# Fitting a nanobody to a mycobacterial STAS domain

How does a binder cover a surface where greasy side chains sit beside polar and charged ones? Burying the former can pay, but the latter give up water when covered and need suitable partners. That is the problem posed by this site on a STAS domain-containing protein from Mycobacteriaceae.

The target sequence: MSLATGFPTDEPALPRERVRFATTTSARASVMIVTADGELDAANALSLGKHVEGELESASRLVVDLRGLEFFGVQGFSILHRINVMCSRYSVNWVVLAGTEVDRVLRVCDPDGGLPVANSMEAAVATVTRPPRSHLRLVTSR

The starting nanobody: EVQLVESGGGLVQAGGSLRLSCVASGISVSTQMLAWYRQPPGNERDWVATIYKSLIEYADSVKGRFTVSRDNAKNTLYLQMNSLEPEDTATYYCWDNFLRIWGQGTLVTVSS

A model of the two together, with the target as the first chain:
Amino acid sequence: MSLATGFPTDEPALPRERVRFATTTSARASVMIVTADGELDAANALSLGKHVEGELESASRLVVDLRGLEFFGVQGFSILHRINVMCSRYSVNWVVLAGTEVDRVLRVCDPDGGLPVANSMEAAVATVTRPPRSHLRLVTSR
Amino acid sequence: EVQLVESGGGLVQAGGSLRLSCVASGISVSTQMLAWYRQPPGNERDWVATIYKSLIEYADSVKGRFTVSRDNAKNTLYLQMNSLEPEDTATYYCWDNFLRIWGQGTLVTVSS
């Protein structure tokens, strides 16, 4: 007799609920806010990137709120870097609302401040809703 | 021209160890975000580990068994693999995340 069991082979593993994503639109409907809470690791970091990418063609303003992350590492930074490239391609004003874990990693990974970062939701929304800046980029500090 | 060349793969029995090397040219391993990925036969490439500056991260499946390191003088990235299991069988690739360049890979086969 075969040792075949009856277990379905397509049954999904228990959800990897180490991070939760949520997307909301502000009252103005032109600011997309993507929130991640929990632990952003290699298993779920790509999902954040795909989630954001799917929304970028219909949005002109994006806030990525990472203040609720209990873990964030180089894989998370890699995804933020890719989001930055995509936002540039789609002309989306965007900002990362960083918390303690993200600030720690960006200090190492992004010392020149290439990623747009805000320290409060109010500042984040103000940044992405501001009229377009001059086409000249001013580099007044390191 | 930027190149990443992996070596050190081979056949090993379960429980054994191997050290993989990735020799870089055209870039410095000290300034790049470098990673190891692996592709099991017939499957997609899976992330194994990433190193950038002082930060090193591992996939849960290899944490505690695999160690990433660099030798800046030899411009080489290493992957020390211990306590190998048959599911570690894969072609292992070196990846430069900033340049988006793959090495050609080195095959690791772990027999039971």

Nothing here is measured in a lab: the structures are predicted, and every effect is judged from the modelled interface. Residues are numbered sequentially along each chain, with no antibody numbering scheme. Each candidate is made from, and compared with, the best design so far, called the baseline.

## The CDR2 face

Y52->K, in the binder's CDR2: keep or toss? Toss; predicted binding worsens. The baseline's Y52 rests against target F77 and C109, whereas the lysine candidate cannot be placed on the target with confidence. A flexible, charged side chain is probably a poor substitute for a ring on this nonpolar patch.

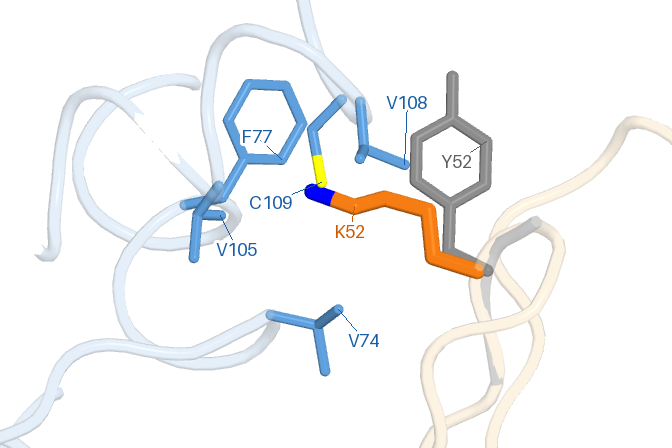
Y52->K overlaid on the baseline pose near target V74, F77 and C109, with the old side chain gray, the new one orange and target residues blue. These views use one predicted model apiece and draw its polar contacts as dashes; only those that persist from model to model count as bonds in the text.

How would you characterise the combined outcome of Y52->S, L55->T and E57->I? Predicted binding is impaired, and no reliable pose emerges. In the baseline, Y52 meets target F77 and C109, L55 lies against target V74, V105 and V108, and E57 hydrogen-bonds to the target's V74 backbone. The edits shrink two packing side chains and remove a hydrogen-bonding group, but their separate costs are unknown.

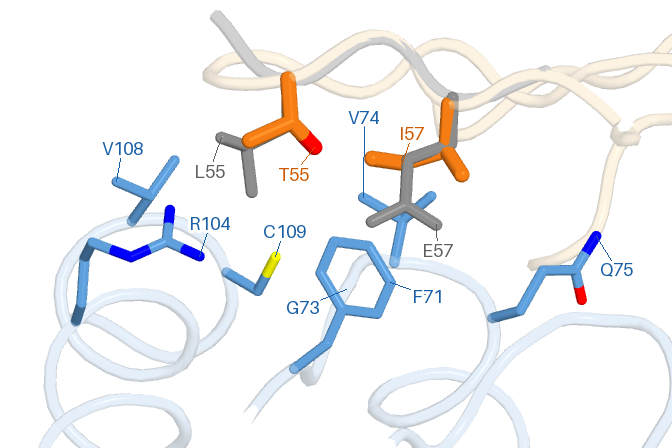
E57->I and L55->T overlaid on the baseline pose, near target G73, V74, R104 and V108.

Does E57->R strengthen the nanobody's binding? No, it is predicted to get weaker, with the pose left uncertain. Glutamate fits against target G73 and V74 and can accept a hydrogen bond from the backbone there. Arginine is longer, oppositely charged and a donor, so it probably cannot fill that role.

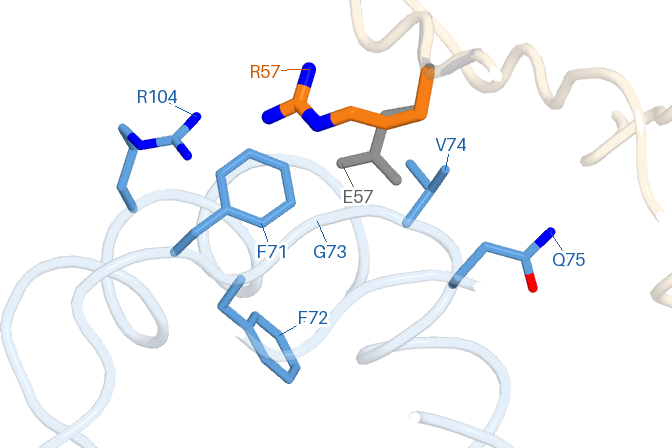
E57->R overlaid on the baseline pose, beside target G73, V74 and R104.

True or false: E57->Q changes binding very little? True, as modelled. Glutamine keeps the contacts with target G73 and V74 and the V74 backbone hydrogen bond, and adds another to the target's F72 backbone. Binder T50 and Y52 also gain packing on target Q75 and V74, respectively. A neutral group of similar shape seems to suffice in this setting, but brings no clear gain, so the baseline keeps E57.

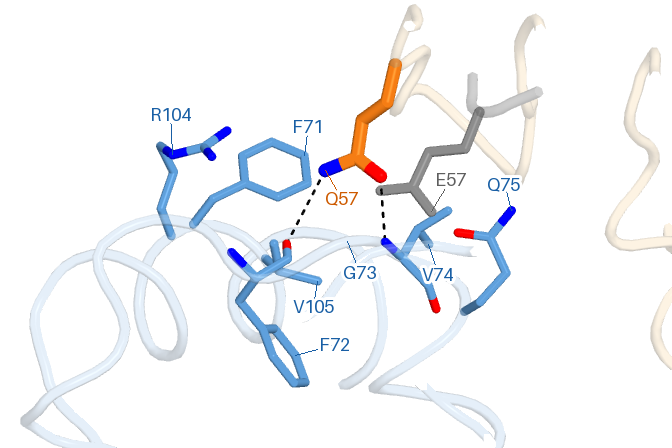
E57->Q beside target F72, G73 and V74.

What does Y52->Q do to the interaction? It loosens it in the prediction, and the complex has no dependable arrangement. Glutamine is uncharged, so lysine's charge is unlikely to be the whole story at this position. Both lack the broad aromatic face that tyrosine presents to target F77 and C109.

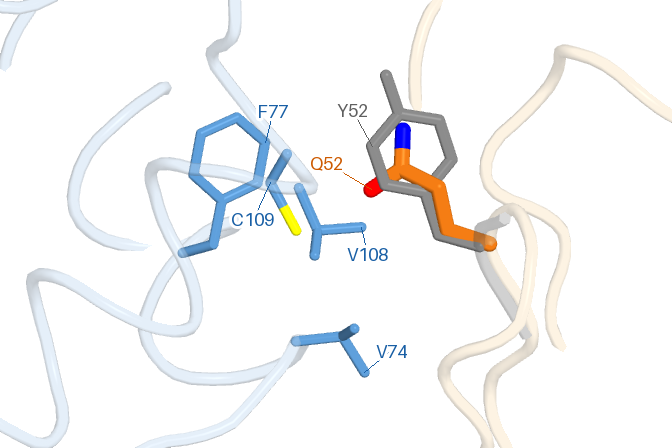
Y52->Q overlaid on the baseline pose, near target V74, F77, V108 and C109.

Does E57->L improve complementarity with the target? No, computed binding worsens and the pose becomes uncertain. Leucine could in principle pack against target V74, but its side chain cannot hydrogen-bond to that residue's backbone. The likely lesson is that a nonpolar neighbour can still need a polar partner. The starting design remains the baseline.

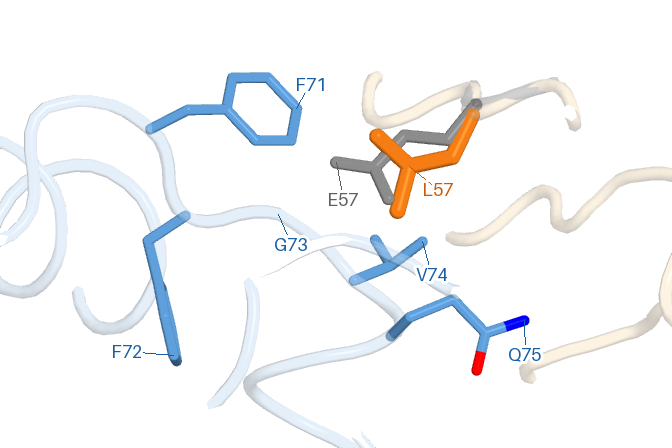
E57->L overlaid on the baseline pose, beside target F72, G73 and V74.

## CDR3 and its neighbouring loops

R100->W, in the binder's CDR3: keep or toss? Keep; predicted binding improves greatly. R100 holds a positive charge close to target R82, while tryptophan packs against that arginine. Relief of repulsion probably combines with the favourable contact an aromatic ring can make with a cation. Binder M33, T50 and N97 also gain contacts with target Q75, although M33 leaves target F77. This candidate becomes the baseline.

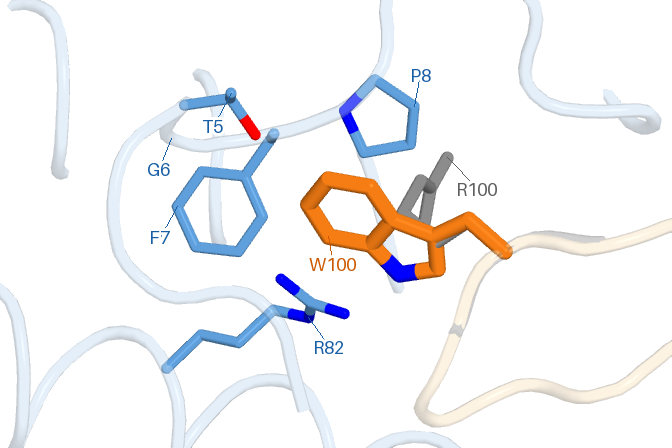
R100->W near target F7, P8 and R82, with the previous binder overlaid on the new pose.

With W100 in place, how would you characterise the outcome of E57->Q? Predicted binding is severely impaired. The baseline's glutamate still holds the target's V74 backbone, but the glutamine candidate now has no trustworthy pose. The contacts do not explain why an edit that was neutral earlier is so costly here. Tolerance in one design need not transfer to another, and E57 stays.

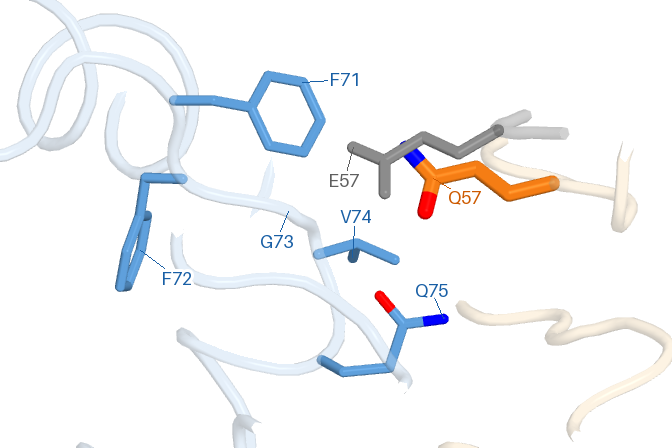
E57->Q near target F72, G73, V74 and Q75.

Do A35->P, L55->F and W100->Y together strengthen binding? Yes, the prediction is stronger, and all three enter the baseline. In CDR1, proline packs against target Q75, which alanine only grazes. In CDR2, phenylalanine keeps leucine's contacts with target V74, V105 and V108 and extends to C109, which binder K53 now reaches too. In CDR3, tyrosine stays against target R82, adds a hydrogen bond to it and touches target P8. Binder N97 loses its hold on target Q75. Fuller packing plausibly explains the gain, but no single edit can take the credit.

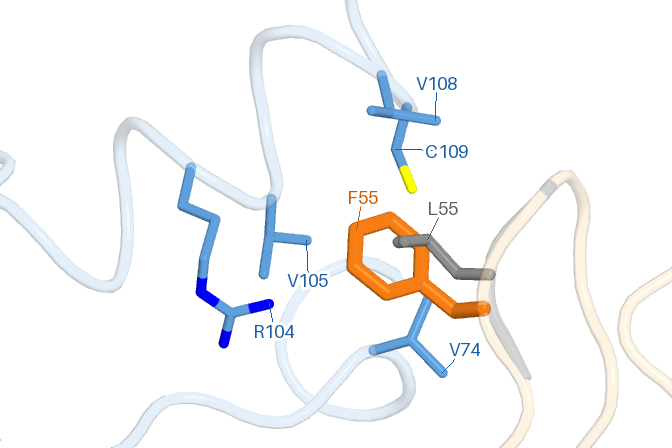
L55->F among target V74, R104, V105, V108 and C109.

True or false: N97->D, in CDR3, changes binding very little? False; predicted binding improves, and D97 joins the baseline. Both side chains hydrogen-bond to target S78, and aspartate actually packs less against it. The gains lie in the binder's framework: Y37 meets target A13, W95 meets target P12, and W47 hydrogen-bonds to target Q75. A negative charge may suit the neighbourhood of target R82, though the local contacts alone do not explain the improvement.

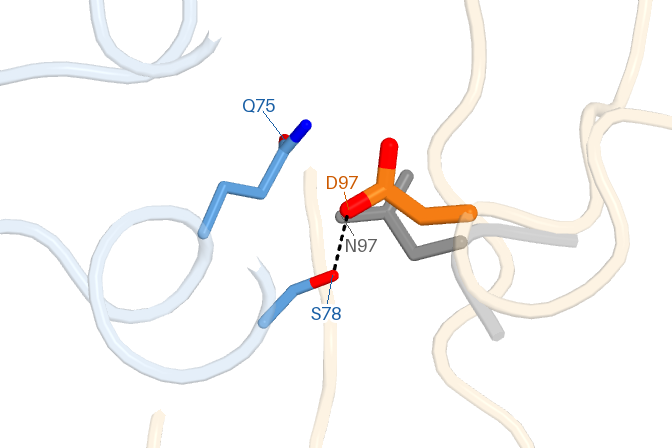
N97->D beside target Q75 and S78.

## Around the binding surface

What do M33->A, P35->L and L99->Y do to the interaction? They loosen it sharply in the model, leaving no convincing pose. In the baseline, CDR1's M33 spans target V74, Q75 and S78, P35 sits against target Q75, and CDR3's L99 touches target S2. Trimming methionine could leave a hollow and the larger replacements could crowd their neighbours, but these effects cannot be separated. None of the edits is kept.

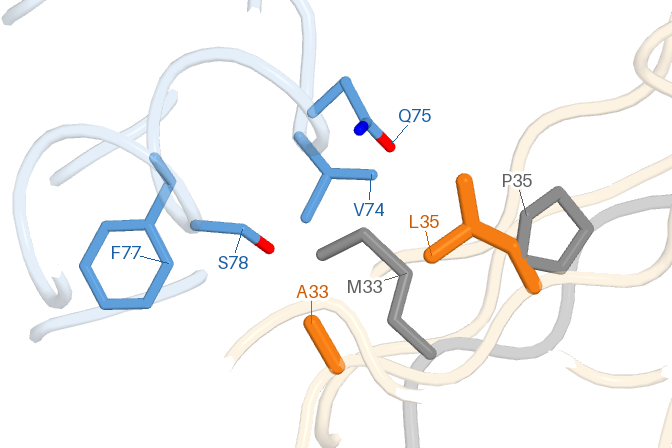
M33->A and P35->L near target V74, Q75, F77 and S78.

Does S28->T, in CDR1, improve complementarity? No, computed binding is essentially unchanged. Neither serine nor threonine makes a lasting contact with the target, so the extra methyl group presumably has nothing to pack against. The baseline keeps S28.

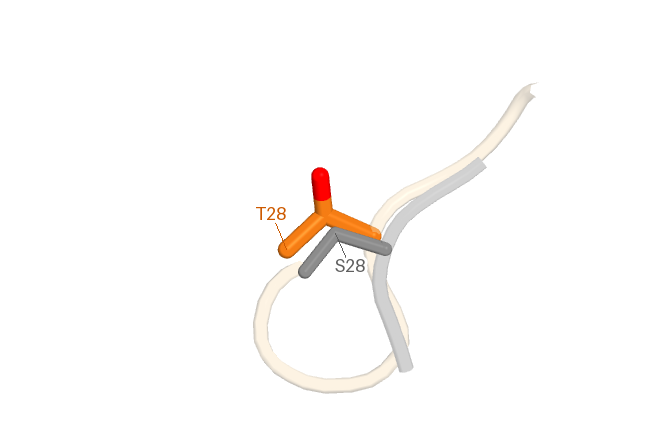
S28->T, with no target residue close enough to be drawn.

Y100->D: keep or toss? Toss; predicted binding worsens. In this baseline, tyrosine packs against target A4, F7, P8 and R82 and hydrogen-bonds to R82. The short aspartate only brushes that arginine. Binder D97 gains a salt bridge with it and W47 reaches target A43, but binder Y37 loses target P12, A13 and Q75. An opposite charge apparently cannot replace the ring when it scarcely reaches its partner.

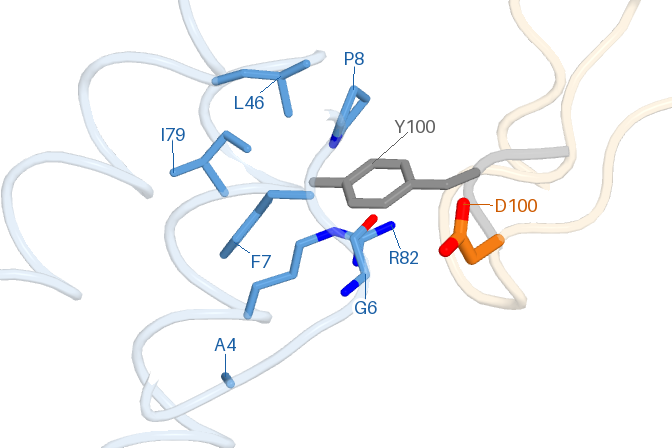
Y100->D near target A4, F7, P8 and R82.

How would you characterise the outcome of S54->P, in CDR2? Predicted binding is impaired, so serine stays. Proline packs against target V108, which serine hardly reaches. However, binder K53 loses that same valine, T50 loses target V74 and Y37 loses target A13. Proline restricts the backbone and may reshape the loop, trading several contacts for one.

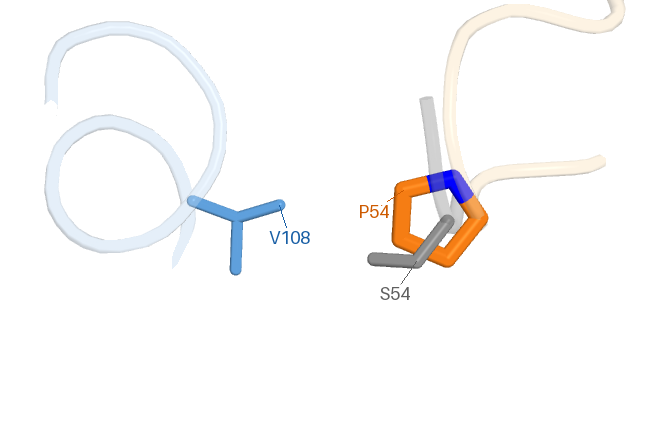
S54->P beside target V108.

Do P35->L, F98->M and Y100->E together strengthen binding? No, predicted binding stays about the same, although the pose shifts. L35 only skims target A42 and Q75. M98 has no lasting contact, whereas F98 packs against target M1, L3 and S78 and uses its backbone to hydrogen-bond with target A4 and R82. E100 gives up tyrosine's packing but, being longer than aspartate, forms a salt bridge with target R82, as does binder D97. Binder W47 gains target D41 and A43, while Y37 loses target P12, A13 and Q75. Charge pairing may offset the lost packing, though no edit is isolated. The baseline stands.

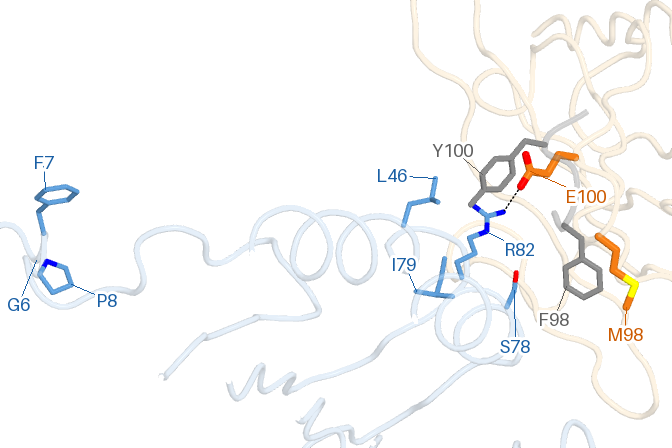
Y100->E and F98->M near target F7, P8, S78 and R82.

True or false: P35->A, S54->R and D97->E together change binding very little? False; predicted binding deteriorates sharply, and the model cannot settle on a pose. The edits shrink the binder side chain against target Q75, put a bulky charge near target V108 and lengthen the acid that hydrogen-bonds to target S78. Earlier baselines accommodate A35, which casts suspicion on the other two edits without singling out either. All three are dropped.

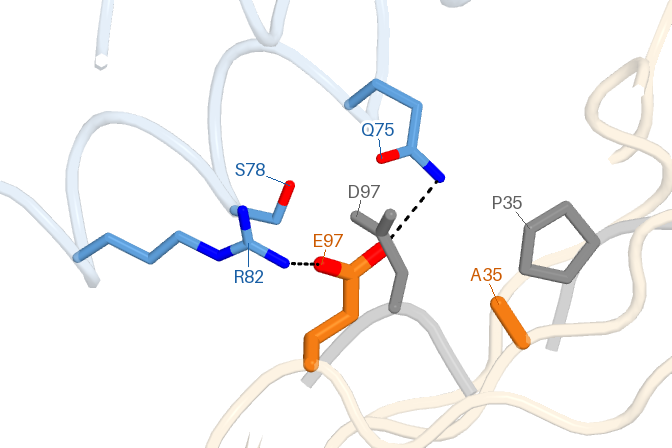
D97->E and P35->A near target Q75, S78 and R82.

What does T31->S, in CDR1, do to the interaction? Nothing notable; the modelled interaction holds. Neither side chain engages the target consistently, so losing a methyl group probably costs no packing. The baseline keeps T31.

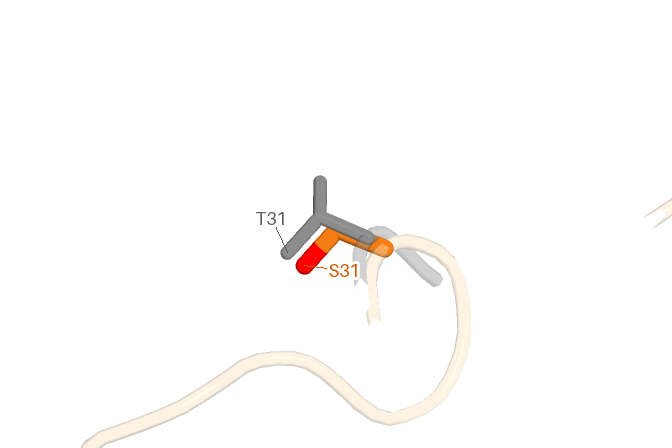
T31->S, with no target residue near enough to be shown.

## The whole interface

The best design overall is the baseline reached with N97->D. It differs from the start by A35->P, L55->F, N97->D and R100->Y, and has a confidently modelled interface and far better predicted binding.

Its sequence: EVQLVESGGGLVQAGGSLRLSCVASGISVSTQMLPWYRQPPGNERDWVATIYKSFIEYADSVKGRFTVSRDNAKNTLYLQMNSLEPEDTATYYCWDDFLYIWGQGTLVTVSS

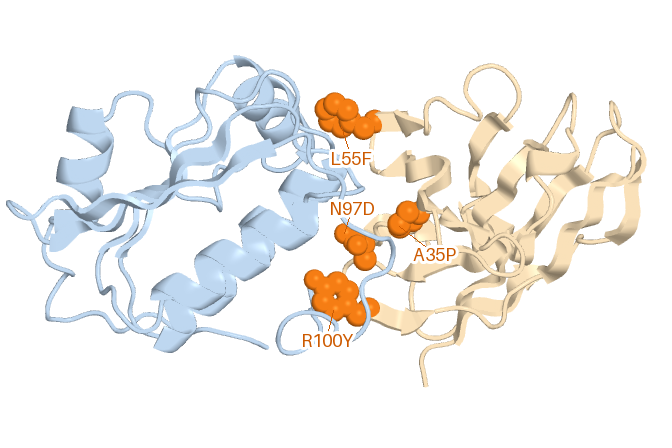
The final complex, with the target pale blue, the binder pale orange and side chains that differ from the start as orange spheres.

What does this target want from a binder? On its helical patch of V74, F77, V105, V108 and C109, the predictions favor broad rings: binder Y52, supported by F55, whose own contribution is not isolated. Beside them, they favor glutamate at binder position 57 to hydrogen-bond with the target's V74 backbone. Glutamine serves there in only one of two settings.

Around target Q75 and S78, the preferred model combines packing from binder M33 and P35 with hydrogen bonds from Y37, W47, T50 and D97. At target R82, the predictions favor an aromatic residue at binder position 100, the site of the largest gain. Glutamate there merely breaks even, alongside other edits and in a shifted pose. Binder F98 and Y100 also meet the target's N-terminal loop, as do framework residues such as R45, which pairs with target D10 but is untested by any edit.

The predictions argue against lysine or glutamine at binder position 52, proline at 54, arginine or leucine at 57, and arginine or aspartate at 100. Small edits at binder positions 28 and 31 offer little. Overall, they favor rings against the target's nonpolar patch and its R82, with well-placed polar partners for the backbone and side chains in between.